The target is an FeS cluster biogenesis domain-containing protein from Thermoactinomyces, and the binder is an antibody Fv made of one heavy-chain and one light-chain variable domain. Residues are numbered sequentially along each chain, not by an antibody scheme.

Target sequence: MEISDLAAGKLHWLLYQEQQSENHPLGVKIVSLTSGCNSPVYALEITETDPACEQENIKGIPFMWQAGEKEWIQGLKIDYDPVRRKFSLTHQHPPRMPDCPIA

Starting design, heavy chain then light chain: VH: EVQLVESGGGLVQPGGSLRLSCVASGFIFKYTAMNWVRQAPGKGLEWLSYINSDGSSIYYADSVKGRFTISRDNAKNSMYLQMNSLRAEDTAVYYCVRSPDFKRIRVFVAHFDSWGQGTLVTVSS VL: DIVMTQSPLSLPVTPGEPASISCRSSQSLERYDQDLLDWYLQKPGQSPQLLIYLVDDRASGVPDRFSGSGSGTDFTLKISRVEAEDVGVYYCMQSLGLLTFGQGTRLEIK

Computed backbone of the complex, before any changes:
């Protein structure tokens, strides 16, 4: 998984803001919102760290995701457009989703 | 393909009851909040009720509070609306609508919202 | 409750001409530098369908003649060149809290 310096800086700022009002450690959860053979749809969620999730620290950010999703997480690129104030999540080499029948 | 399919609508007399169902597919239902929204004939959209992803937060519009009960069964990818004490003004098409769980801090969501095709409820004596 | 106000409520347009719809919220829709404002189209006899999310992102399959703009409390949907298939009622919706909708703008071919 790759993250740009702009996206990392923005996530650090958002984590810092949220941590001020929370008593438990926070991280960035990558949430897949689709299932089966549908195209991946993601969310980035600031939430408390969960020992049941797989975790990776990238540019000082504690990322986490549901166990078993590492293959498609590895190919993810995270960027931030400061003019539009939006993240973008893209795959350079999208993996085949788990349990998807061969076409 | 993301799909939301409502069912359980029909004709009912004032004071009667109906239970609407919404079955979801194509997305991870337990990670989303769900809503009921209705549209009376020739009118705009009216939000009715919200249930968050694990069912811990539930809200109702004042127009239905005390008469309608939202619930979900994440094992069946289903949401329900129990409608009691129905009135003529409850006549509408009822939609299930997924939405972000606003109690969660989501700083990015790719294309998220989806609506069902609706189920008609007619309350007439 | 966040009140959403649309204008105009009725919008007759000649095919090929541009159209513009305004949506104003009673409070800022900004959270974490994002404005939680979406646009829907309800074509005759159909359920509402998402056009634009997060102010200016087009949903899958939405033509690039549709664009959104705005921030805070003032938002605009533009259609650069209206086609006959664009007829219907346009709604803005906020998701900062419990969902609320504008009154709808009926776009018609004149």
């Amino acid at each position: 998984m790759e993250i740009s310096d702009l996206a990392a800086g923005k996530l650090h700022w958002l984590l810092y803001q949220e941590q001020q009002s929370e008593n438990h450690p926070l991280g960035v959860k990558i949430v897949s919102l689709t299932s089966g053979c549908n195209s991946p749809v993601y969310a980035l969620e600031i939430t408390e760290t969960d020992p049941a999730c797989e975790q990776e620290n990238i540019k000082g950010i504690p990322f986490m995701w549901q166990a078993g999703e590492k293959e498609w997480i590895q190919g993810l690129k995270i960027d931030y457009d400061p003019v539009r104030r939006k993240f973008s999540l893209t795959h350079q080499h999208p993996p085949r989703m788990p349990d998807c029948p061969i076409a | 393909e993301v799909q939301l399919v409502e069912s359980g609508g029909g004709l009912v007399q004032p004071g009667g009851s109906l239970r609407l169902s919404c079955v979801a597919s194509g997305f991870i239902f337990k990670y989303t909040a769900m809503n009921w929204v209705r549209q009376a004939p020739g009118k705009g959209l009216e939000w009715l009720s919200y249930i968050n992803s694990d069912g811990s937060s539930i809200y109702y519009a004042d127009s239905v509070k005390g008469r309608f009960t939202i619930s979900r069964d994440n094992a069946k990818n289903s949401m329900y609306l129990q409608m009691n004490s129905l009135r003529a003004e409850d006549t509408a098409v009822y939609y299930c609508v997924r939405s972000p769980d606003f109690k969660r801090i989501r700083v990015f969501v790719a294309h998220f919202d989806s609506w069902g095709q609706g189920t008609l409820v007619t309350v007439s004596s | 409750d966040i009140v959403m106000t649309q204008s105009p409520l009725s919008l007759p347009v000649t095919p090929g001409e541009p159209a513009s719809i305004s949506c104003r919220s009673s409070q800022s829709l900004e959270r974490y530098d994002q404005d939680l404002l979406d646009w829907y189209l309800q074509k005759p006899g159909q359920s509402p369908q998402l056009l634009i999310y997060l102010v200016d992102d087009r949903a899958s399959g939405v033509p690039d003649r549709f664009s959104g703009s705005g921030s805070g409390t003032d938002f605009t949907l533009k259609i650069s060149r209206v086609e006959a298939e664009d007829v219907g009622v346009y709604y803005c919706m906020q998701s900062l809290g419990l969902l609320t909708f504008g009154q709808g703008t009926r776009l018609e071919i004149k």

The structures and effects reported here are computed by a structure prediction model, not measured, and real binding may differ.

In the starting design, the third heavy-chain loop lies along a target strand. Heavy-chain Ile105 and Val107 form backbone-to-backbone hydrogen bonds with target Ile46 and Leu44, and heavy-chain Phe108 sits among target Tyr42, Leu44, Phe87 and Leu89. Heavy-chain Arg104 and Arg106 both pair with target Glu45. The first heavy-chain loop, through Ile28 and Tyr31, covers target Val31 to Thr34. The light chain contributes acidic residues: Glu30, Asp33, Asp35, Asp56 and Asp57 face the basic target residues Lys10, Arg84, Arg85 and Lys86.

This design is the first reference. A candidate takes over as the reference only if it is predicted to bind better; otherwise its replacements are dropped.

## Candidate 1: heavy-chain Ile28Trp

Should heavy-chain Ile28Trp be made, recognition of the target is predicted to continue unaltered. In the reference, Ile28 lies against target Thr34 and shares a backbone hydrogen bond with target Leu33. Trp28 loses both and only grazes target Ser35, while the whole binder settles differently and heavy-chain Val107 leaves target Leu14 and Ile46. The contacts do not explain why the prediction holds level.

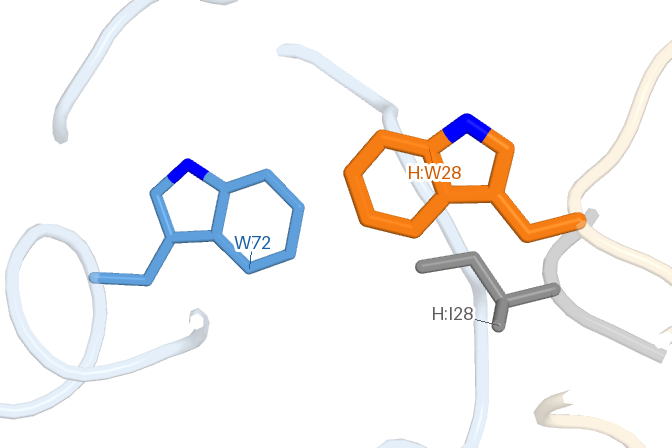
Heavy-chain Ile28Trp near target Trp72, with the old side chain in gray, the new one in orange and the target in blue; the old binder is laid onto the new pose. Dashes in these pictures mark polar contacts in a single prediction; only those that persist from model to model count as bonds in the text.

## Candidate 2: heavy-chain Ile105Val and Phe108Tyr

Against the target, the heavy-chain Ile105Val and Phe108Tyr variant is predicted to perform on par with the reference. Val105 keeps every contact of Ile105: target Glu18, target Ile46 and the backbone hydrogen bond. Phe108 fills a hydrophobic patch of the target, whereas Tyr108 is modelled with only a light touch on target Ala43. That loss has no visible cost in the prediction, and the contacts do not say why.

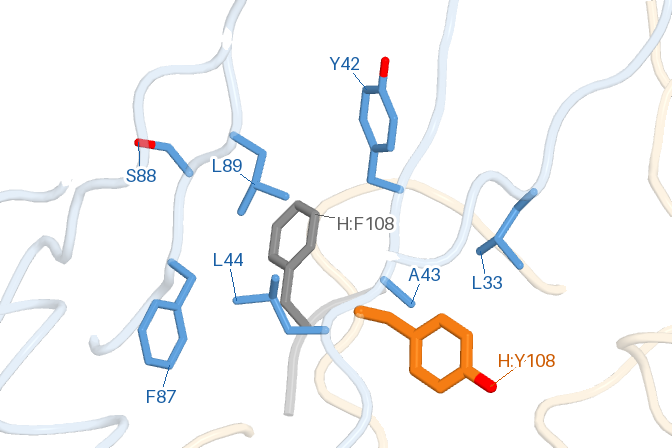
Heavy-chain Phe108Tyr beside target Tyr42, Ala43, Leu44, Phe87 and Leu89.

## Candidate 3: heavy-chain Phe108Tyr and light-chain Asp33Glu

The variant with heavy-chain Phe108Tyr and light-chain Asp33Glu is annotated as affinity-preserving, again by prediction. This time Tyr108 keeps all the contacts of Phe108 and adds target Ser88. Light-chain Glu33 retains the salt bridge with target Lys10 but loses the backbone hydrogen bond to target Arg85. Both replacements probably pass because each keeps the character of the original: one stays aromatic, the other acidic.

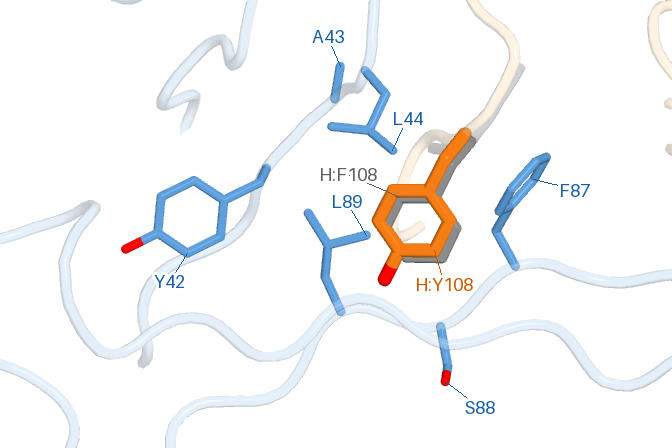
Heavy-chain Phe108Tyr among target Tyr42, Leu44, Phe87, Ser88 and Leu89.

## Candidate 4: heavy-chain Tyr31Lys and Arg106Tyr

Heavy-chain Tyr31Lys with Arg106Tyr is likely, relative to the reference, beneficial for the predicted binding of the target. Tyr31 touches target Val31 and hydrogen-bonds to target Gln66; Lys31 instead hydrogen-bonds to the backbone of target Ser32. Arg106 shares target Glu45 with Arg104, and Tyr106 gives up that salt bridge to lie across target Ala43 and Glu45. Arg104 can still pair with Glu45, so a second arginine may be dispensable there. The two replacements are not separated. Both are carried forward in the new reference.

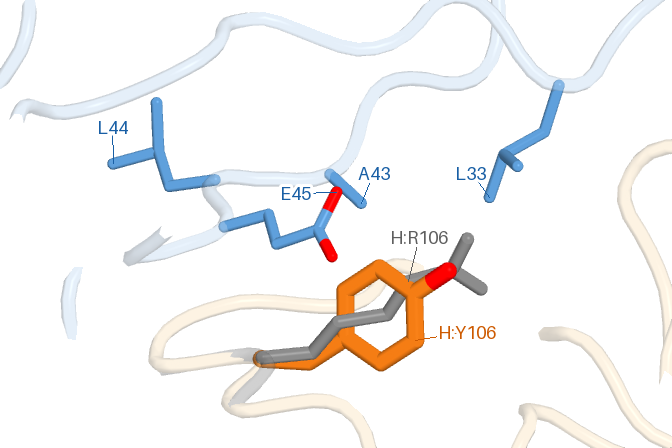
Heavy-chain Arg106Tyr beside target Ala43, Leu44 and Glu45.

## Candidate 5: heavy-chain Lys31Arg and Arg104Leu

For heavy-chain Lys31Arg with Arg104Leu, the predicted target affinity is lower than that of the reference. Arg31 exchanges the hydrogen bond at target Ser32 for a salt bridge with target Glu69 and contact with target Val31. Arg104 holds target Glu45 through a salt bridge, and Leu104 hardly meets it. Leucine has no charge to offer Glu45, which may be part of the loss, though the pair leaves the blame unassigned.

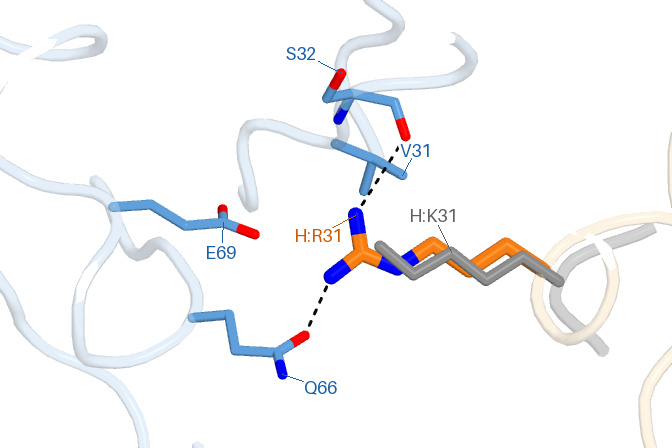
Heavy-chain Lys31Arg near target Val31, Ser32, Gln66 and Glu69.

## Candidate 6: heavy-chain Ile105Val and Tyr106Arg

Relative to the reference, heavy-chain Ile105Val with Tyr106Arg is predicted to make the antibody a poorer binder of the target. Val105 keeps target Ile46 but no longer reaches target Glu18. Arg106, the starting residue, regains its salt bridge with target Glu45 and loses target Ala43. Nearby, heavy-chain Phe108 loses its contacts with target Leu44 and Phe87. The regained salt bridge may add little because Arg104 already serves Glu45.

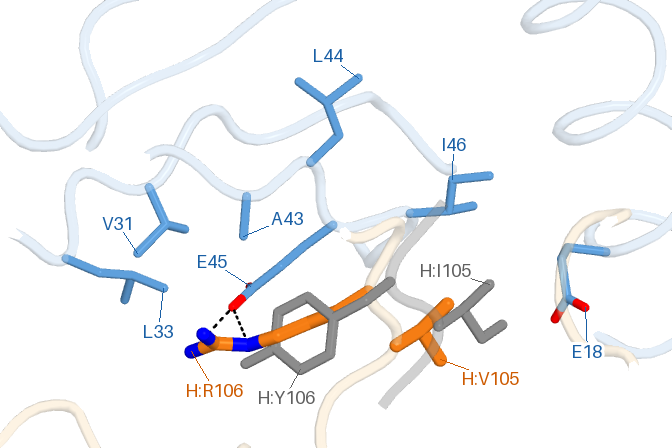
Heavy-chain Ile105Val and Tyr106Arg near target Glu18, Ala43, Glu45 and Ile46.

## Candidate 7: light-chain Tyr32Asn

Should light-chain Tyr32Asn be made, recognition of the target is again predicted to stay as it is. Tyr32 rests on target Leu14 and hydrogen-bonds to target Glu18; the smaller Asn32 keeps only Leu14. Farther away, heavy-chain Ile28 leaves target Thr34 and Ser35, and heavy-chain Lys31 loses its hydrogen bond to the backbone of target Ser32. So many losses would suggest a weaker binder, and the contacts do not explain the tie.

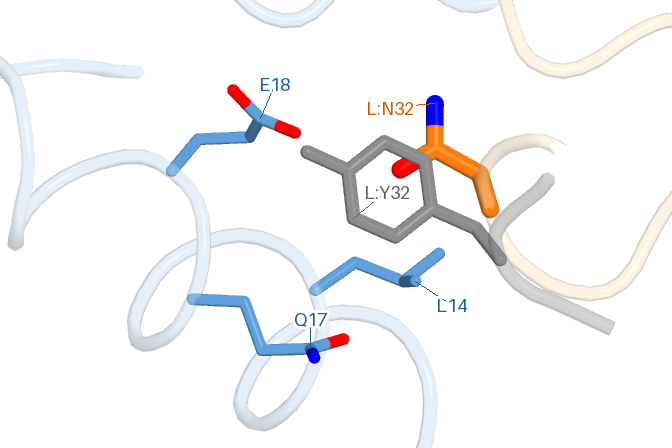
Light-chain Tyr32Asn beside target Leu14, Gln17 and Glu18.

## Candidate 8: heavy-chain Ile105Leu and light-chain Asp33Gly

Against the target, the variant with heavy-chain Ile105Leu and light-chain Asp33Gly is predicted to perform worse than the reference. Leu105 keeps target Ile46, including the backbone hydrogen bond, but loses target Glu18. Asp33 forms a salt bridge with target Lys10 and a backbone hydrogen bond to target Arg85, and Gly33 keeps no more than a faint touch on Arg85. Glycine has no side chain with which to answer Lys10, a plausible contributor, although the two replacements are not tested apart.

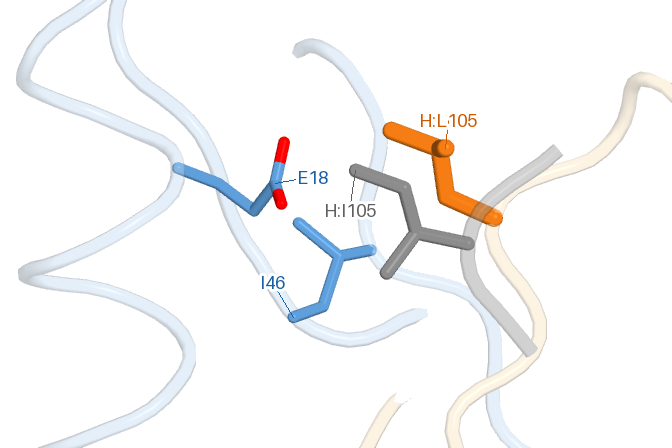
Heavy-chain Ile105Leu beside target Glu18 and Ile46.

## Candidate 9: heavy-chain Tyr106Trp and Phe108Glu

The heavy-chain Tyr106Trp and Phe108Glu variant is annotated, from the prediction, as affinity-lowering. Trp106 keeps target Ala43 and Glu45 and adds target Val31. Glu108 touches target Phe87 and hydrogen-bonds to its backbone, but it loses target Tyr42, Leu44 and Leu89, along with the backbone hydrogen bond to Leu44. A charged side chain is probably a poor match for this hydrophobic patch, though Trp106 may also contribute.

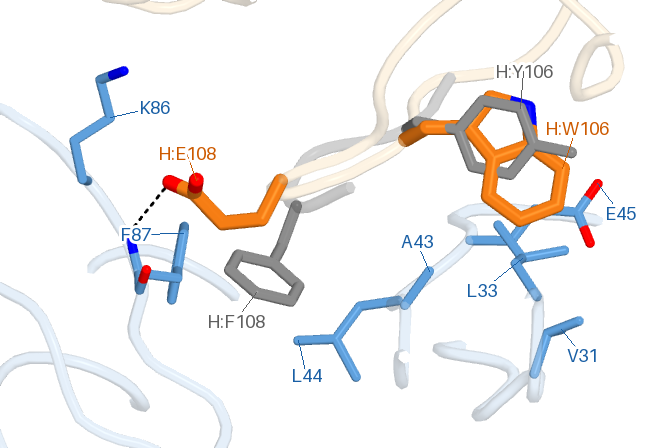
Heavy-chain Tyr106Trp and Phe108Glu near target Val31, Ala43, Leu44, Glu45 and Phe87.

## Candidate 10: light-chain Asp56Tyr and Asp57Val

Light-chain Asp56Tyr with Asp57Val is likely, relative to the reference, strongly detrimental to the predicted binding of the target. Asp56 and Asp57 each form salt bridges with target Arg84 and Lys86. Tyr56 merely lies against Lys86, Val57 has no lasting contact, and neighboring light-chain Leu54 loses its backbone hydrogen bond to Lys86. Removing two negative charges from opposite two positive ones is the probable reason, with no way to divide the loss between them.

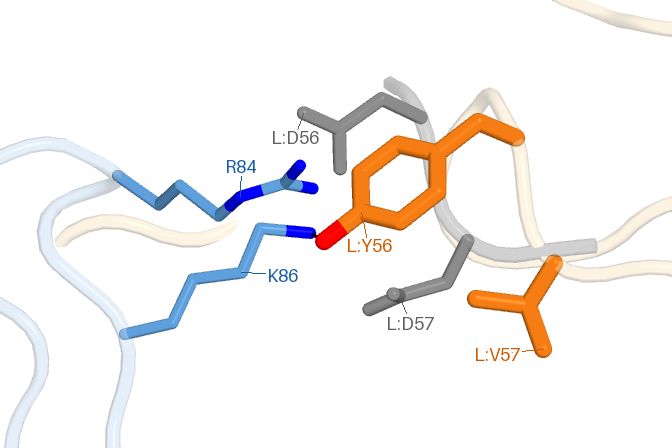
Light-chain Asp56Tyr and Asp57Val facing target Arg84 and Lys86.

## Candidate 11: light-chain Asp33Val

For light-chain Asp33Val, the predicted target affinity is lower than that of the reference. Asp33 offers a salt bridge to target Lys10 and a backbone hydrogen bond to target Arg85. Val33 loses both and turns to target Tyr80 and Phe87, while heavy-chain Phe108 parts from target Tyr42. The new hydrophobic contact of a small aliphatic side chain may not repay the lost salt bridge.

## Candidate 12: heavy-chain Phe108Lys and light-chain Asp56Asn

Relative to the reference, heavy-chain Phe108Lys with light-chain Asp56Asn is predicted to make the antibody a much poorer binder of the target. Lys108 keeps target Leu44 and Leu89 but loses target Tyr42 and Phe87. Light-chain Asn56 holds a hydrogen bond to target Lys86, while the salt bridges of Asp56 with Arg84 and Lys86 are gone. A charge placed in a hydrophobic patch and a charge removed from a basic one both look unfavorable; their shares are unknown.

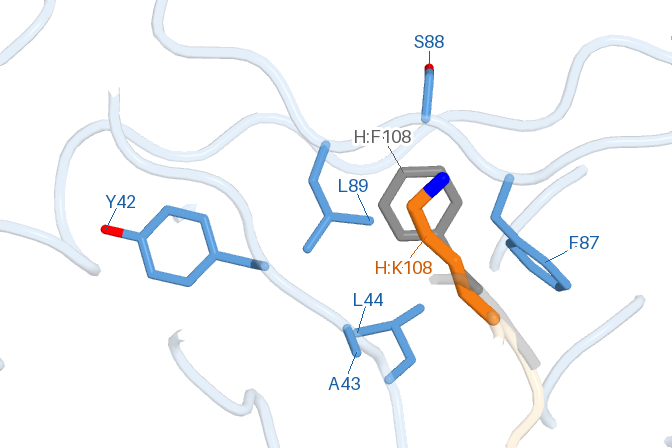
Heavy-chain Phe108Lys beside target Tyr42, Leu44, Phe87 and Leu89.

## Candidate 13: heavy-chain Ile105Arg

Should heavy-chain Ile105Arg be made, recognition of the target is predicted to improve greatly. Ile105 lies against target Glu18 and Ile46 and shares a backbone hydrogen bond with Ile46. Arg105 keeps that hydrogen bond and the contact with Ile46, forms salt bridges with target Glu18 and Glu22, and adds a side-chain hydrogen bond to the backbone of Ile46. A positive charge near two acidic residues is the likely reason, and here a single replacement accounts for the whole change. Arg105 is carried forward, joining Lys31 and Tyr106 in the new reference.

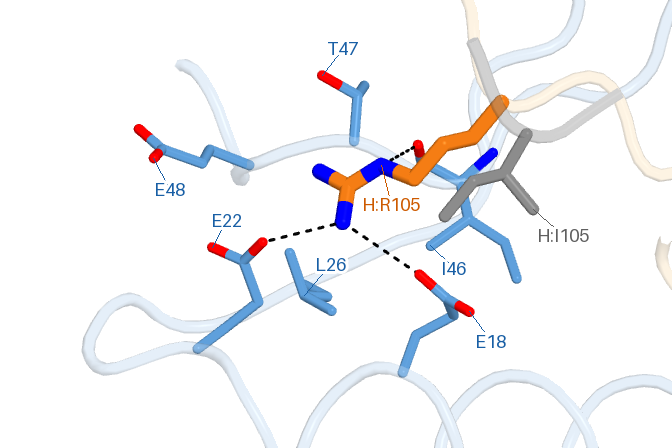
Heavy-chain Ile105Arg reaching target Glu18, Glu22 and Ile46.

## Candidate 14: light-chain Asp33Leu

Against the target, the light-chain Asp33Leu variant is predicted to perform much worse than the reference. Asp33 pairs with target Lys10. Leu33 gives up that salt bridge for contact with target Lys10, Leu14, Tyr80 and Phe87. The binder also moves on the target: heavy-chain Ile28 leaves Thr34, Lys31 loses its hydrogen bond to the backbone of Ser32, and Arg105 loses the one to the backbone of Ile46. As with valine, aliphatic contact may not make up for the lost salt bridge.

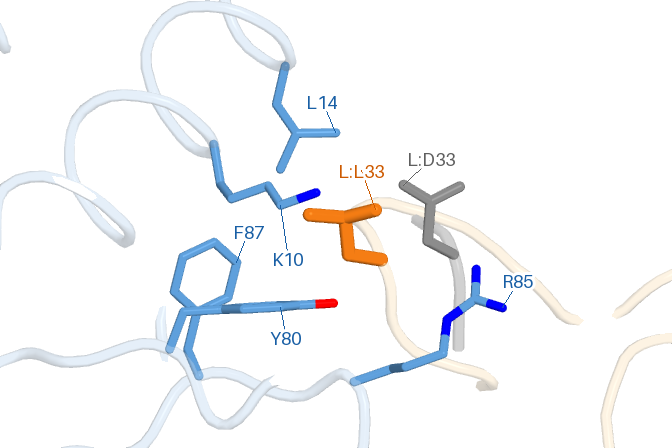
Light-chain Asp33Leu among target Lys10, Leu14, Tyr80 and Phe87.

## Candidate 15: heavy-chain Tyr106Ser and light-chain Gln34Asp

The variant with heavy-chain Tyr106Ser and light-chain Gln34Asp is annotated, by prediction, as strongly affinity-lowering. Tyr106 covers target Ala43 and Glu45, and Ser106 keeps no lasting contact. Light-chain Gln34 has none to begin with, and Asp34 only skims target Lys86. The binder is displaced, and heavy-chain Lys31 moves from target Ser32 to Gln66. Serine is probably too small to replace the tyrosine's contact, though Asp34 cannot be ruled out as a contributor.

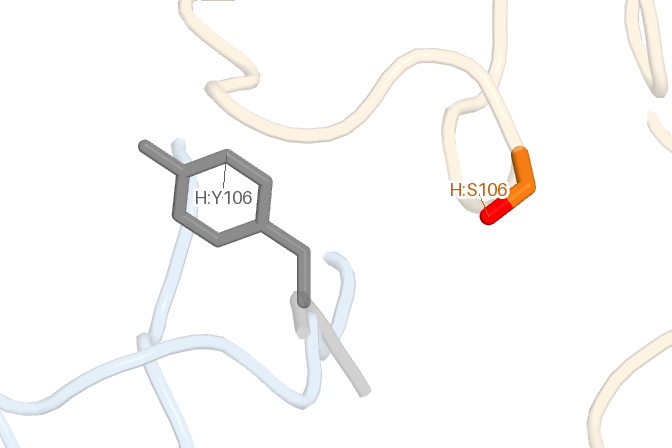
Heavy-chain Tyr106Ser, with the old binder laid onto the new pose and no target residue close enough to be drawn.

## Candidate 16: heavy-chain Tyr106Leu and light-chain Leu54Phe

Heavy-chain Tyr106Leu with light-chain Leu54Phe is likely, relative to the reference, highly detrimental to the predicted binding of the target. Leu106 abandons target Ala43 and Glu45 for Glu18 and Ile46. Light-chain Phe54 keeps the backbone hydrogen bond to target Lys86 and gains side-chain contact with it. The binder again sits differently, and heavy-chain Lys31 loses its hydrogen bond at target Ser32. Leucine lacks the aromatic ring and hydroxyl of tyrosine, which may matter here, but the pair is not separated.

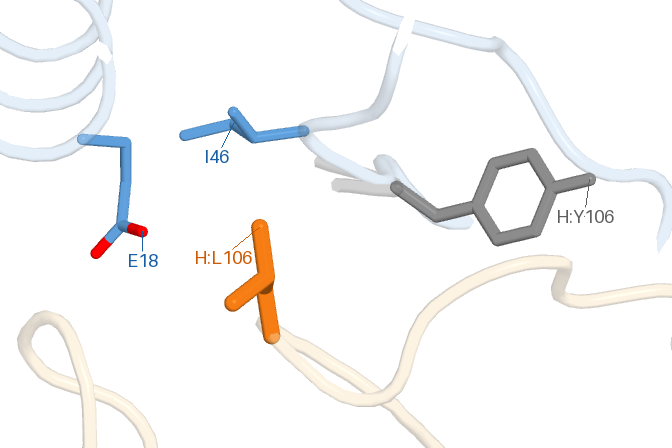
Heavy-chain Tyr106Leu near target Glu18 and Ile46, with the old binder laid onto the new pose.

## Candidate 17: light-chain Tyr32Leu and Asp56Gly

For light-chain Tyr32Leu with Asp56Gly, the predicted target affinity is far lower than that of the reference. Tyr32 touches target Leu14 and Glu18, and Leu32 keeps only Leu14, although light-chain Arg31 gains a salt bridge with Glu18. Gly56 contacts nothing lastingly, so the salt bridges of Asp56 with target Arg84 and Lys86 disappear. That lost charge is a likely contributor, with the share of Leu32 unresolved.

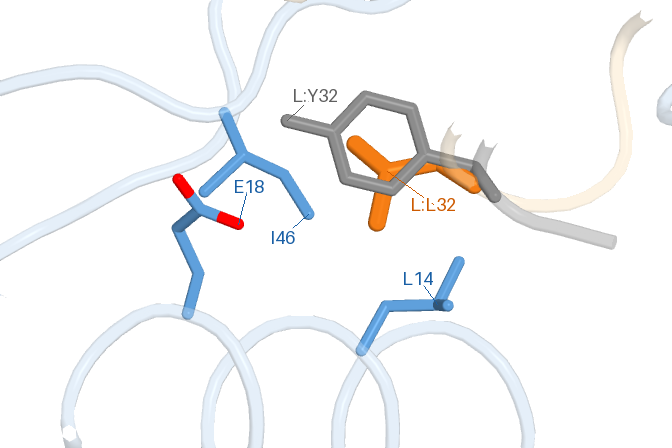
Light-chain Tyr32Leu beside target Leu14 and Glu18.

## Candidate 18: heavy-chain Val109Ile and light-chain Asp33Tyr

Relative to the reference, heavy-chain Val109Ile with light-chain Asp33Tyr is predicted to make the antibody a better binder of the target. Val109 only brushes the target, whereas the larger Ile109 rests on target Leu33 and Ala43. Light-chain Tyr33 gives up the salt bridge with target Lys10 but touches Lys10, Leu14, Tyr80 and Phe87. Leu33 met the same four residues and fared much worse, so contacts alone do not explain the gain; the aromatic ring of tyrosine may suit this site better. The pair is not separated, and both replacements are carried forward.

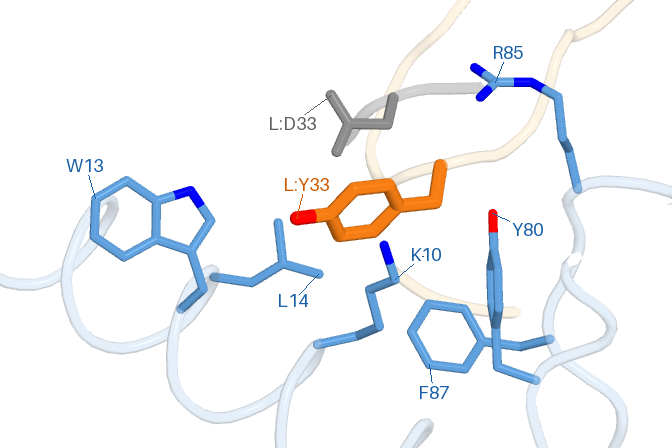
Light-chain Asp33Tyr among target Lys10, Leu14, Tyr80 and Phe87.

## The final design

Candidate 18 is the overall best and is predicted to bind far better than the starting design. It carries heavy-chain Tyr31Lys, Ile105Arg, Arg106Tyr and Val109Ile, and light-chain Asp33Tyr.

Final design, heavy chain then light chain: VH: EVQLVESGGGLVQPGGSLRLSCVASGFIFKKTAMNWVRQAPGKGLEWLSYINSDGSSIYYADSVKGRFTISRDNAKNSMYLQMNSLRAEDTAVYYCVRSPDFKRRYVFIAHFDSWGQGTLVTVSS VL: DIVMTQSPLSLPVTPGEPASISCRSSQSLERYYQDLLDWYLQKPGQSPQLLIYLVDDRASGVPDRFSGSGSGTDFTLKISRVEAEDVGVYYCMQSLGLLTFGQGTRLEIK

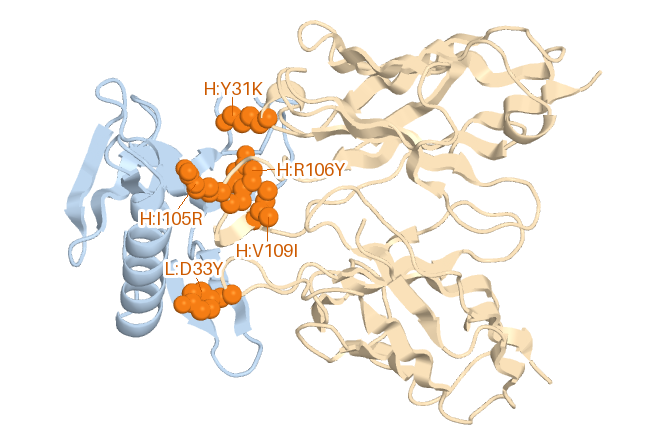
The final complex, with the target in pale blue, the binder in pale orange and the side chains that differ from the start as orange spheres.

## What this target wants from a binder

The predictions favor a third heavy-chain loop that lies along target Leu44 to Ile46 and matches its surroundings residue by residue. The clearest lesson is at heavy-chain 105, where a long, positively charged side chain can reach target Glu18 and Glu22. Arginine there gives a large predicted gain on its own, while valine and leucine, tried only in pairs, never help.

At heavy-chain 106, tyrosine over target Ala43 and Glu45 is favored. Arginine, tryptophan, serine and leucine all appear in weaker candidates, though always with a second replacement. Heavy-chain 108 wants an aromatic residue against target Leu44, Phe87 and Leu89: tyrosine is tolerated in two pairs, while glutamate and lysine fall in losing ones. Heavy-chain Arg104 is best kept opposite target Glu45, on the evidence of one pair.

On the light chain, acidic residues at 56 and 57 suit target Arg84 and Lys86. Every candidate that loses Asp56 is predicted to be much weaker, but each also carries another change. Light-chain 33 is more particular. Aspartate works, valine and leucine alone are predicted to hurt, and tyrosine appears in a winning pair, so aliphatic side chains are the ones to avoid.

Support is thinner at heavy-chain 31 and 109, where lysine and isoleucine enter only as halves of successful pairs. Heavy-chain 28 and light-chain 32 each tolerate one single replacement without predicted loss, so they look less decisive.